# Nanobody variants against an Apibacter polyketide cyclase / dehydrase and lipid transport protein

Target sequence: MNIKGEKILVNKSAEDIYTLASQPSEFKKFMPENIDKFDADEDGFVFALKGMPEIALKMKERIPFSKIILSSAKETLNFDLSLLIEKMTENSCEVQFTFDGKFNMFISAMVEKPLKNLIQSLTEGITKIS

Starting nanobody, numbered sequentially: QVQLQESGGGLVQPGGSLRLSCAASGFIFVFWPMSWVRQAPGEGREWVSSIFALTDITYYADSVKGRFTIARDNVKNTLYLLMDSLKSDDTAVYYCARSNSMYDRFSYDYWGQGTQVTVSS

Structure prediction before any mutation:
């Protein structure tokens, strides 16, 4: 399954957003207000939104000023969370969270709405940086 | 409100079979790893089996592997433990438990009340 969040214009440069999102400890700044837990180390972070289990992510790929890919910290779950960054001006960029998960069609139908709500929450967290 | 309610326990002869059920409510069932944990009289709690979130991946304690089957019905929000070839050593209270993380099968935030399984001749 694939979920694309809303594209958001941010009044910070692509470099600034990339620098923040590429550091696991700084990723807390993108987190929404309803976060129950956030812990980071140099490889990734764990977070919990209200009503959701703890989710652990690790940095998978960094493409400078363009893309951050985080994957599930355990191989038993196969999903990625990506932040796409597109430069607009020297002091602004457009960002988008996306989610990719390898679930069967039955599970995908059950989790689609909760996962869309998660992506929307992360997107709203970005707007607080602007 | 998270609720877990076990049922299906009882008295059975050695070599017999039972199916335990755990009705779950108050959370999005498919997101949460679920486990069966048992406690024999005078013993500590022993992990029996787990089924992971978002997948059908299952794990079993060595003492039950090949005899017990964990399953989940994400439509009915029900966890099952199918127990075959029961032995006297399987006598215990069986608990349904929800993991607090997608990644750890040994850390739980909610428990059911338990259902008694007694295996005796």
């Amino acid at each position: 399954m694939n979920i694309k969040g809303e594209k958001i214009l941010v009044n910070k440069s692509a470099e600034d957003i990339y620098t923040l999102a590429s550091q696991p400890s700084e990723f807390k700044k993108f987190m929404p207000e309803n976060i129950d837990k956030f812990d980071a180390d140099e490889d990734g972070f764990v977070f919990a939104l209200k009503g959701m289990p703890e989710i652990a992510l690790k940095m998978k790929e960094r493409i400078p000023f363009s893309k951050i890919i985080l994957s599930s910290a355990k191989e038993t779950l196969n999903f990625d969370l990506s932040l796409l960054i597109e430069k607009m001006t020297e002091n602004s960029c457009e960002v988008q969270f996306t989610f990719d998960g390898k679930f069967n069609m039955f599970i995908s139908a059950m989790v689609e709405k909760p996962l869309k709500n998660l992506i929307q929450s992360l997107t709203e967290g970005i707007t607080k940086i602007s | 409100q998270v609720q877990l309610q076990e049922s299906g326990g009882g008295l059975v002869q050695p070599g017999g079979s039972l199916r335990l059920s755990c009705a779950a409510s108050g959370f999005i069932f498919v997101f949460w790893p679920m486990s069966w944990v048992r406690q024999a009289p005078g013993e500590g709690r022993e992990w029996v089996s787990s089924i992971f979130a978002l997948t059908d991946i299952t794990y079993y304690a060595d003492s039950v592997k090949g005899r017990f089957t964990i399953a989940r019905d994400n439509v009915k929000n029900t966890l099952y433990l199918l127990m075959d070839s029961l032995k006297s050593d399987d006598t215990a209270v069986y608990y349904c438990a929800r993991s607090n993380s997608m990644y750890d099968r040994f850390s739980y935030d909610y428990w059911g009340q338990g259902t008694q399984v007694t295996v005796s001749s």

All structures and effects came from computing and comparing predicted interfaces, not from measurement.

## 1. Position 54

Tyrosine in place of Leu54, in the binder's CDR2, was predicted to impair binding. Leucine had rested against target Leu77 and Phe103, whereas the mutant could not be placed reliably. This nonpolar patch may have had little room for a phenol ring.

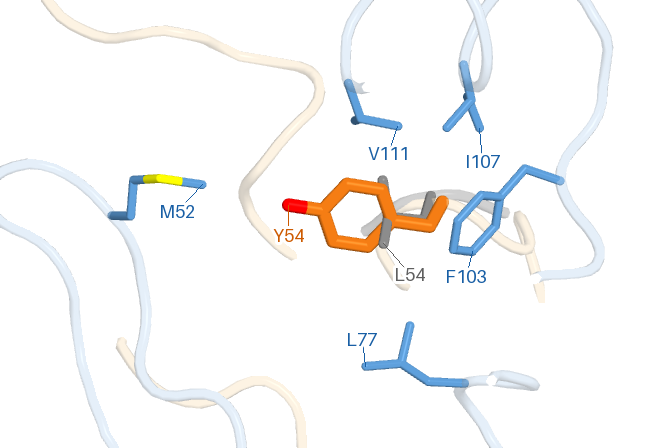
Tyrosine (orange) in place of Leu54 (gray), with target residues including Leu77 and Phe103 in blue. Throughout, dashed lines are the polar contacts of just the one model drawn; only those that persist from model to model count as bonds in the text.

## 2. Position 103

With aspartate in place of Tyr103 in CDR3, the candidate ranked higher and became the parent sequence. Tyrosine had touched target Ile55, Ala56, Lys74 and Leu77, hydrogen-bonding to Ser72 and the Ala56 backbone. Aspartate touched only Lys74, suggesting that a small acid near this lysine was worth more than broad aromatic contact.

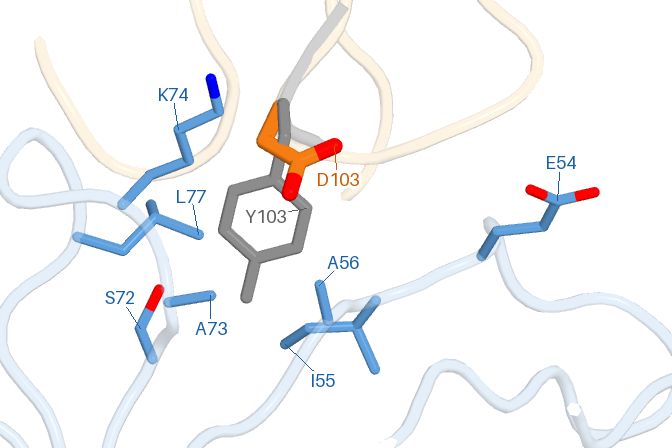
Aspartate in place of Tyr103, with target Ala56, Ser72 and Lys74.

## 3. Position 54

Tryptophan in place of Leu54 was expected to reduce affinity. Leucine's contacts with target Leu77, Phe103 and Ile107 gave way to an uncertain binding mode. As with tyrosine, excess bulk was a plausible cause.

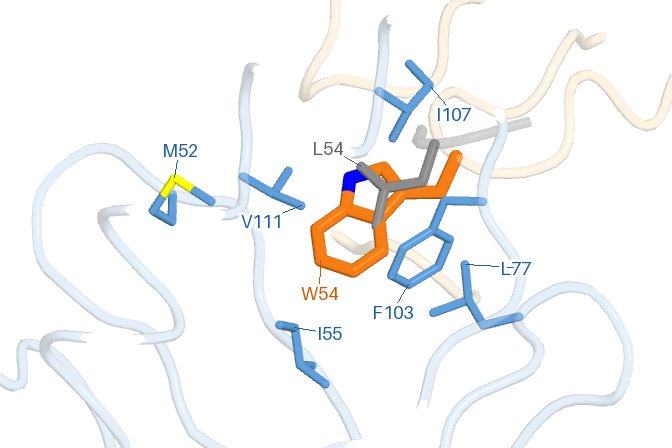
Tryptophan in place of Leu54, with target Leu77, Phe103 and Ile107.

## 4. Positions 57 and 107

Valine in place of Ile57 (CDR2) and arginine in place of Ser107 (CDR3) were together predicted to improve binding, and both entered the parent sequence. Valine preserved the contact with target Thr76. Serine had lacked a stable partner, while arginine formed a salt bridge with target Glu54, despite the nearby positive charge of Lys37. The bridge was a plausible contributor, although this candidate did not separate the mutations.

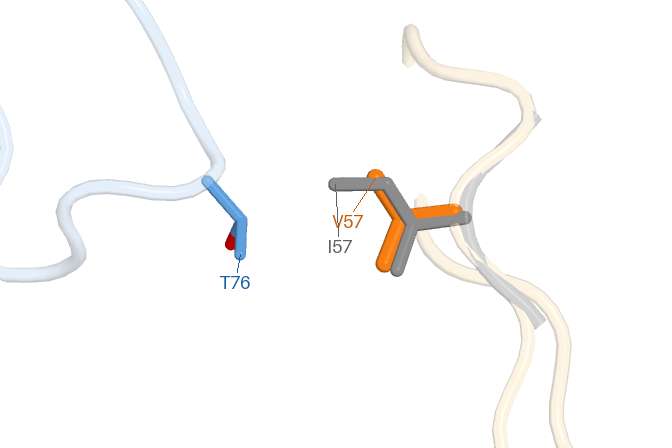
Valine in place of Ile57, with target Thr76.

## 5. Positions 31 and 32

A CDR1 candidate with leucine in place of Phe31 and phenylalanine in place of Trp32 ranked far lower. Both original rings had lain against target Met52 and Pro53, with Phe31 also reaching Val111, Pro114 and Leu115. No dependable complex emerged, perhaps because shrinking both removed too much hydrophobic surface.

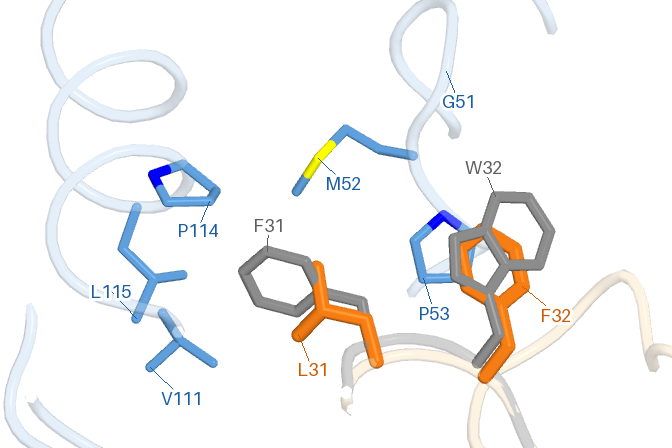
Leucine in place of Phe31 and phenylalanine in place of Trp32, with target Met52, Pro53 and Val111.

## 6. Position 32

Proline in place of Trp32 was predicted to impair binding. It retained target Pro53 but lost Met52, while binder Val57 and Met102 parted from target Thr76 and Leu77, respectively. Proline probably covered less surface than the indole and may have reshaped the loop.

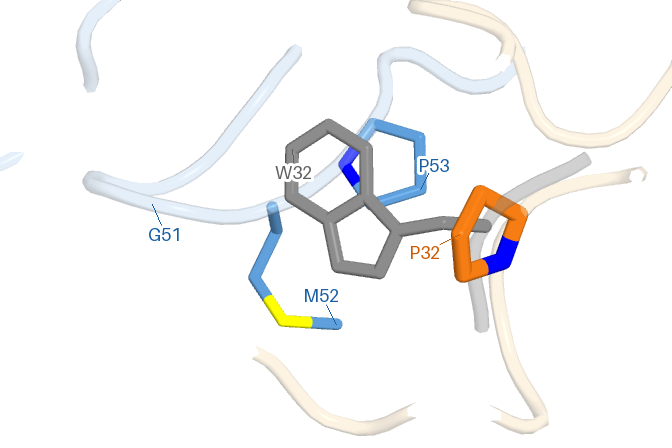
Proline in place of Trp32, with target Gly51, Met52 and Pro53.

## 7. Position 31

On its own, leucine in place of Phe31 ranked lower than the parent sequence. It still met target Met52, Pro53 and Val111 but no longer Pro114 or Leu115. Spanning the whole patch apparently took the longer aromatic side chain.

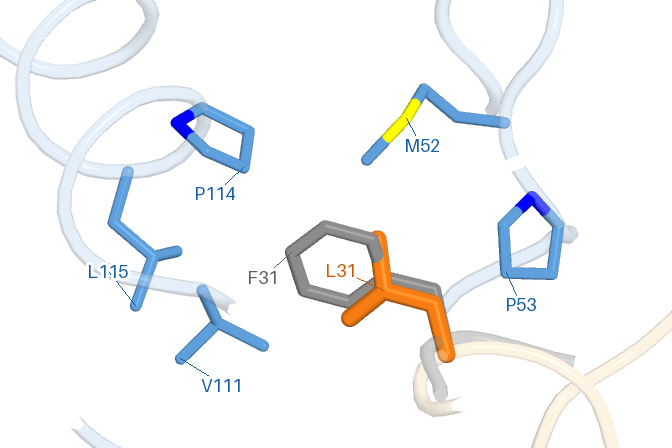
Leucine in place of Phe31, with target Val111, Pro114 and Leu115.

## 8. Position 30

Phenylalanine in place of Val30 in CDR1 was expected to reduce affinity. Contact along the target helix moved from Ile107 and Met110 to Phe106 and Met110. Binder Phe31 also lost target Pro53 and Pro114, and binder Leu54 lost target Phe103, suggesting that the ring displaced its neighbours.

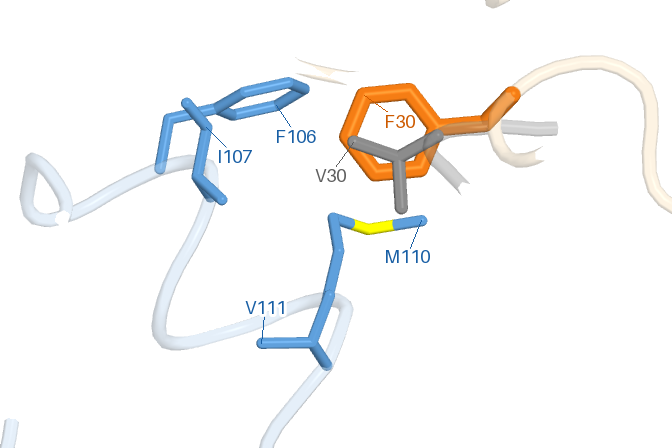
Phenylalanine in place of Val30, with target Phe106, Ile107 and Met110.

## 9. Positions 31 and 102

Leucine in place of Phe31, combined with threonine in place of Met102 in CDR3, was predicted to impair binding severely. Methionine had contacted target Pro53, Ile55 and Leu77 and shared a backbone hydrogen bond with Glu54. The candidate had no well-defined placement. Since Leu31 alone was less damaging, the short, polar threonine probably added to the loss.

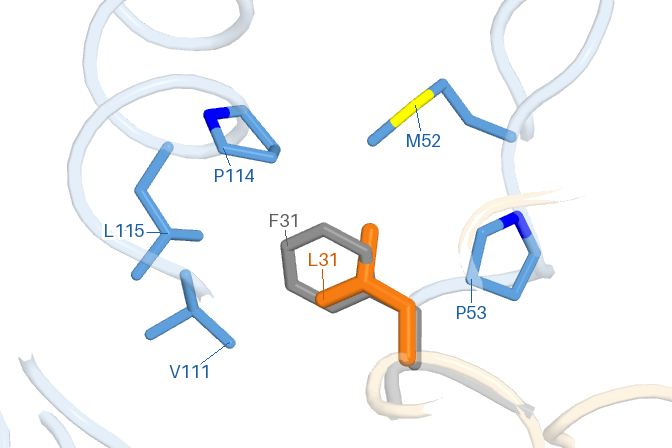
Leucine in place of Phe31, with target Met52, Pro53 and Pro114.

## 10. Positions 31 and 101

With isoleucine in place of Phe31 and histidine in place of Ser101 in CDR3, the candidate ranked far lower. Serine had only grazed target Pro53 and Glu54, and the new complex was too uncertain to interpret. Loss of the Phe31 ring from its hydrophobic patch, crowding by histidine, or both could have been responsible.

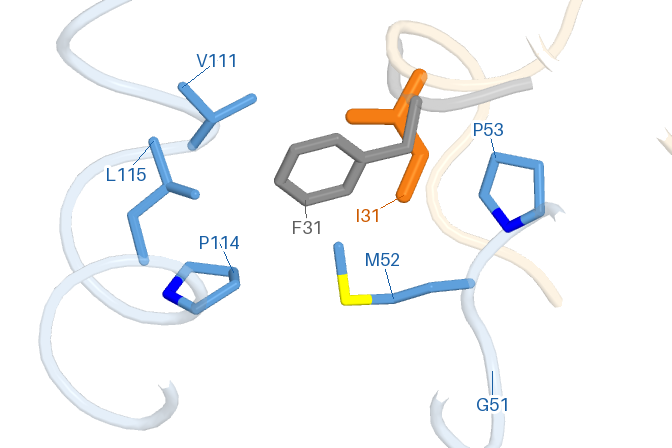
Isoleucine in place of Phe31, with target Met52, Val111 and Leu115.

## 11. Position 107

Threonine in place of Arg107 was expected to reduce affinity. The salt bridge to target Glu54 disappeared without replacement, and binder Val57 lost target Thr76. This suggested that arginine's attraction to Glu54 outweighed any repulsion from target Lys37.

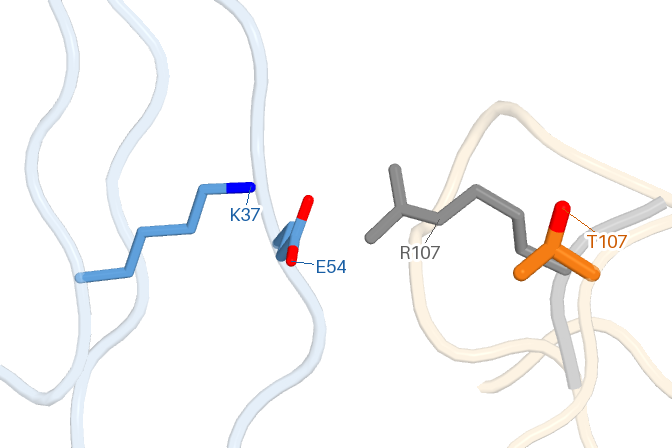
Threonine in place of Arg107, with target Lys37 and Glu54.

## 12. Position 57

Threonine in place of Val57 left the ranking essentially unchanged, and valine was retained. The contact with target Thr76 lapsed, while binder Leu54 gained one with target Ile107. Either these changes offset each other or position 57 contributed little.

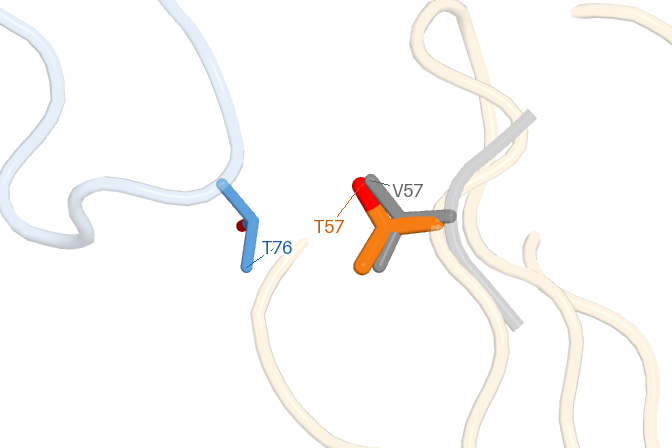
Threonine in place of Val57, with target Thr76.

## 13. Positions 52 and 54

In CDR2, lysine in place of Phe52 and valine in place of Leu54 were expected to reduce affinity sharply. Phenylalanine had touched target Thr76, and leucine target Leu77 and Phe103, but the mutant's orientation was unresolved. Repulsion from target Lys74 and valine's shorter reach were both possible causes.

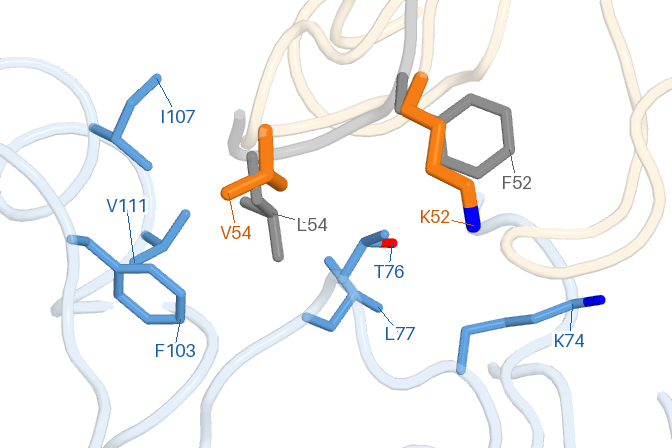
Lysine in place of Phe52 and valine in place of Leu54, with target Lys74, Thr76, Leu77 and Phe103.

## 14. Position 102

The candidate with leucine in place of Met102 ranked lower. Leucine kept target Pro53, Ile55 and Leu77, preserved the backbone hydrogen bond with Glu54, and added Phe79. The contacts therefore did not explain the decline.

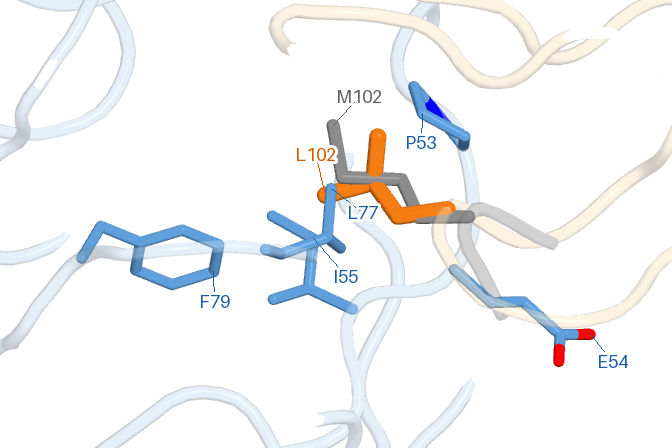
Leucine in place of Met102, with target Pro53, Ile55, Leu77 and Phe79.

## 15. Position 103

Tryptophan in place of Asp103 was predicted to impair binding. Contact widened from target Lys74 to include Ala56, Ser72, Leu77 and Phe79, and binder Val75 gained target Met110. Both aromatics tried here thus trailed aspartate, consistent with charge or small size mattering more than coverage.

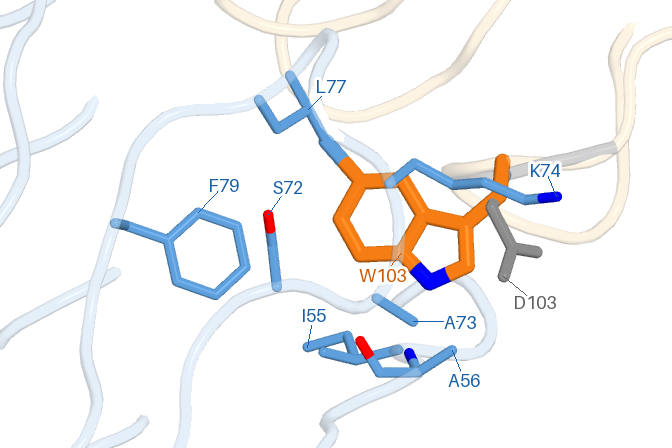
Tryptophan in place of Asp103, with target Ala56, Lys74, Leu77 and Phe79.

## 16. Position 101

Tryptophan in place of Ser101 ranked far below the parent sequence. Serine had made only marginal contact with target Pro53 and Glu54, and the mutant yielded no trustworthy arrangement. The indole may have disturbed the backbone pairing of the flanking binder residues, Asn100 and Met102, with target Glu54.

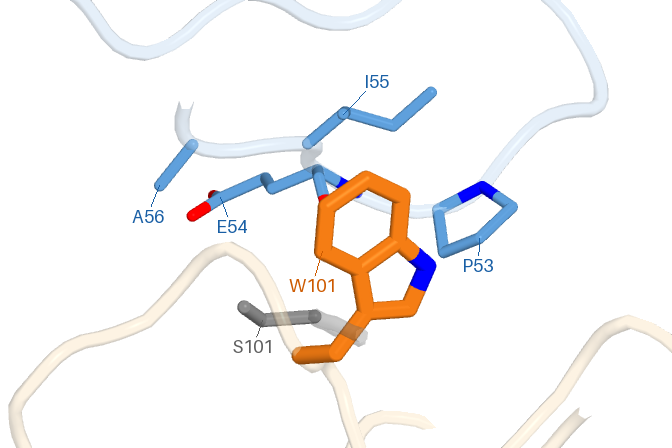
Tryptophan in place of Ser101, overlaid on the parent's pose, with target Pro53, Glu54, Ile55 and Ala56.

## 17. Position 52

Aspartate in place of Phe52 was expected to enhance affinity greatly and was carried forward. Contact with target Thr76 was exchanged for a salt bridge with Lys74, the likely source of the gain, in keeping with the poor rank of the Lys52 double mutant. Binder Trp32, Leu54 and Thr55 gained target Gly51, Ile107 and Leu77, respectively, while binder Phe31, Leu54 and Asn74 lost target Pro53, Phe103 and Met110.

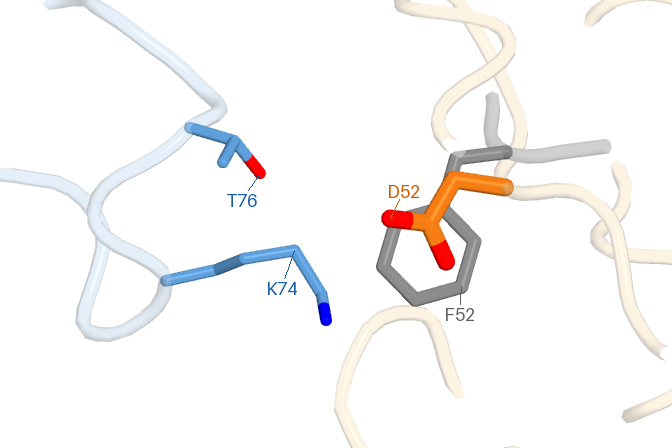
Aspartate in place of Phe52, with target Lys74 and Thr76.

## Final design and target preferences

The best candidate carried Asp52, Val57, Asp103 and Arg107. It ranked far higher than the starting nanobody, and its interface was predicted with confidence.

Final sequence: QVQLQESGGGLVQPGGSLRLSCAASGFIFVFWPMSWVRQAPGEGREWVSSIDALTDVTYYADSVKGRFTIARDNVKNTLYLLMDSLKSDDTAVYYCARSNSMDDRFRYDYWGQGTQVTVSS

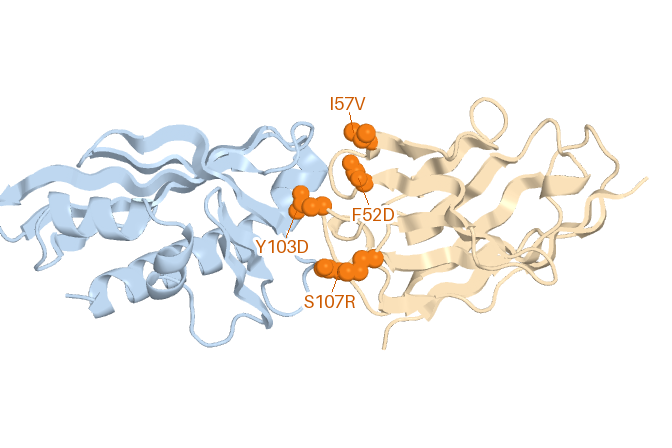
The final complex, with the target pale blue, the binder pale orange and side chains that differ from the start as orange spheres.

The predictions favored a closely fitted hydrophobic core supported by complementary charges. Binder Phe31 and Trp32 supplied large aromatics around target Met52, Pro53 and Val111. Moderate aliphatic side chains suited positions 30 and 54, facing target Met110, Leu77 and Ile107. Methionine was preferred at 102, where CDR3 paired with the backbone of target Glu54, and a small residue at 101. Position 57 accepted valine or threonine.

The favored charges were an acid at binder position 52 for target Lys74, arginine at 107 for target Glu54, and aspartate at 103, which hydrogen-bonded to the target Ala56 backbone in the final model. The predictions disfavored smaller residues at 31 and 32, aromatic bulk at 30, 54, 101 and 103, and possibly a positive charge at 52.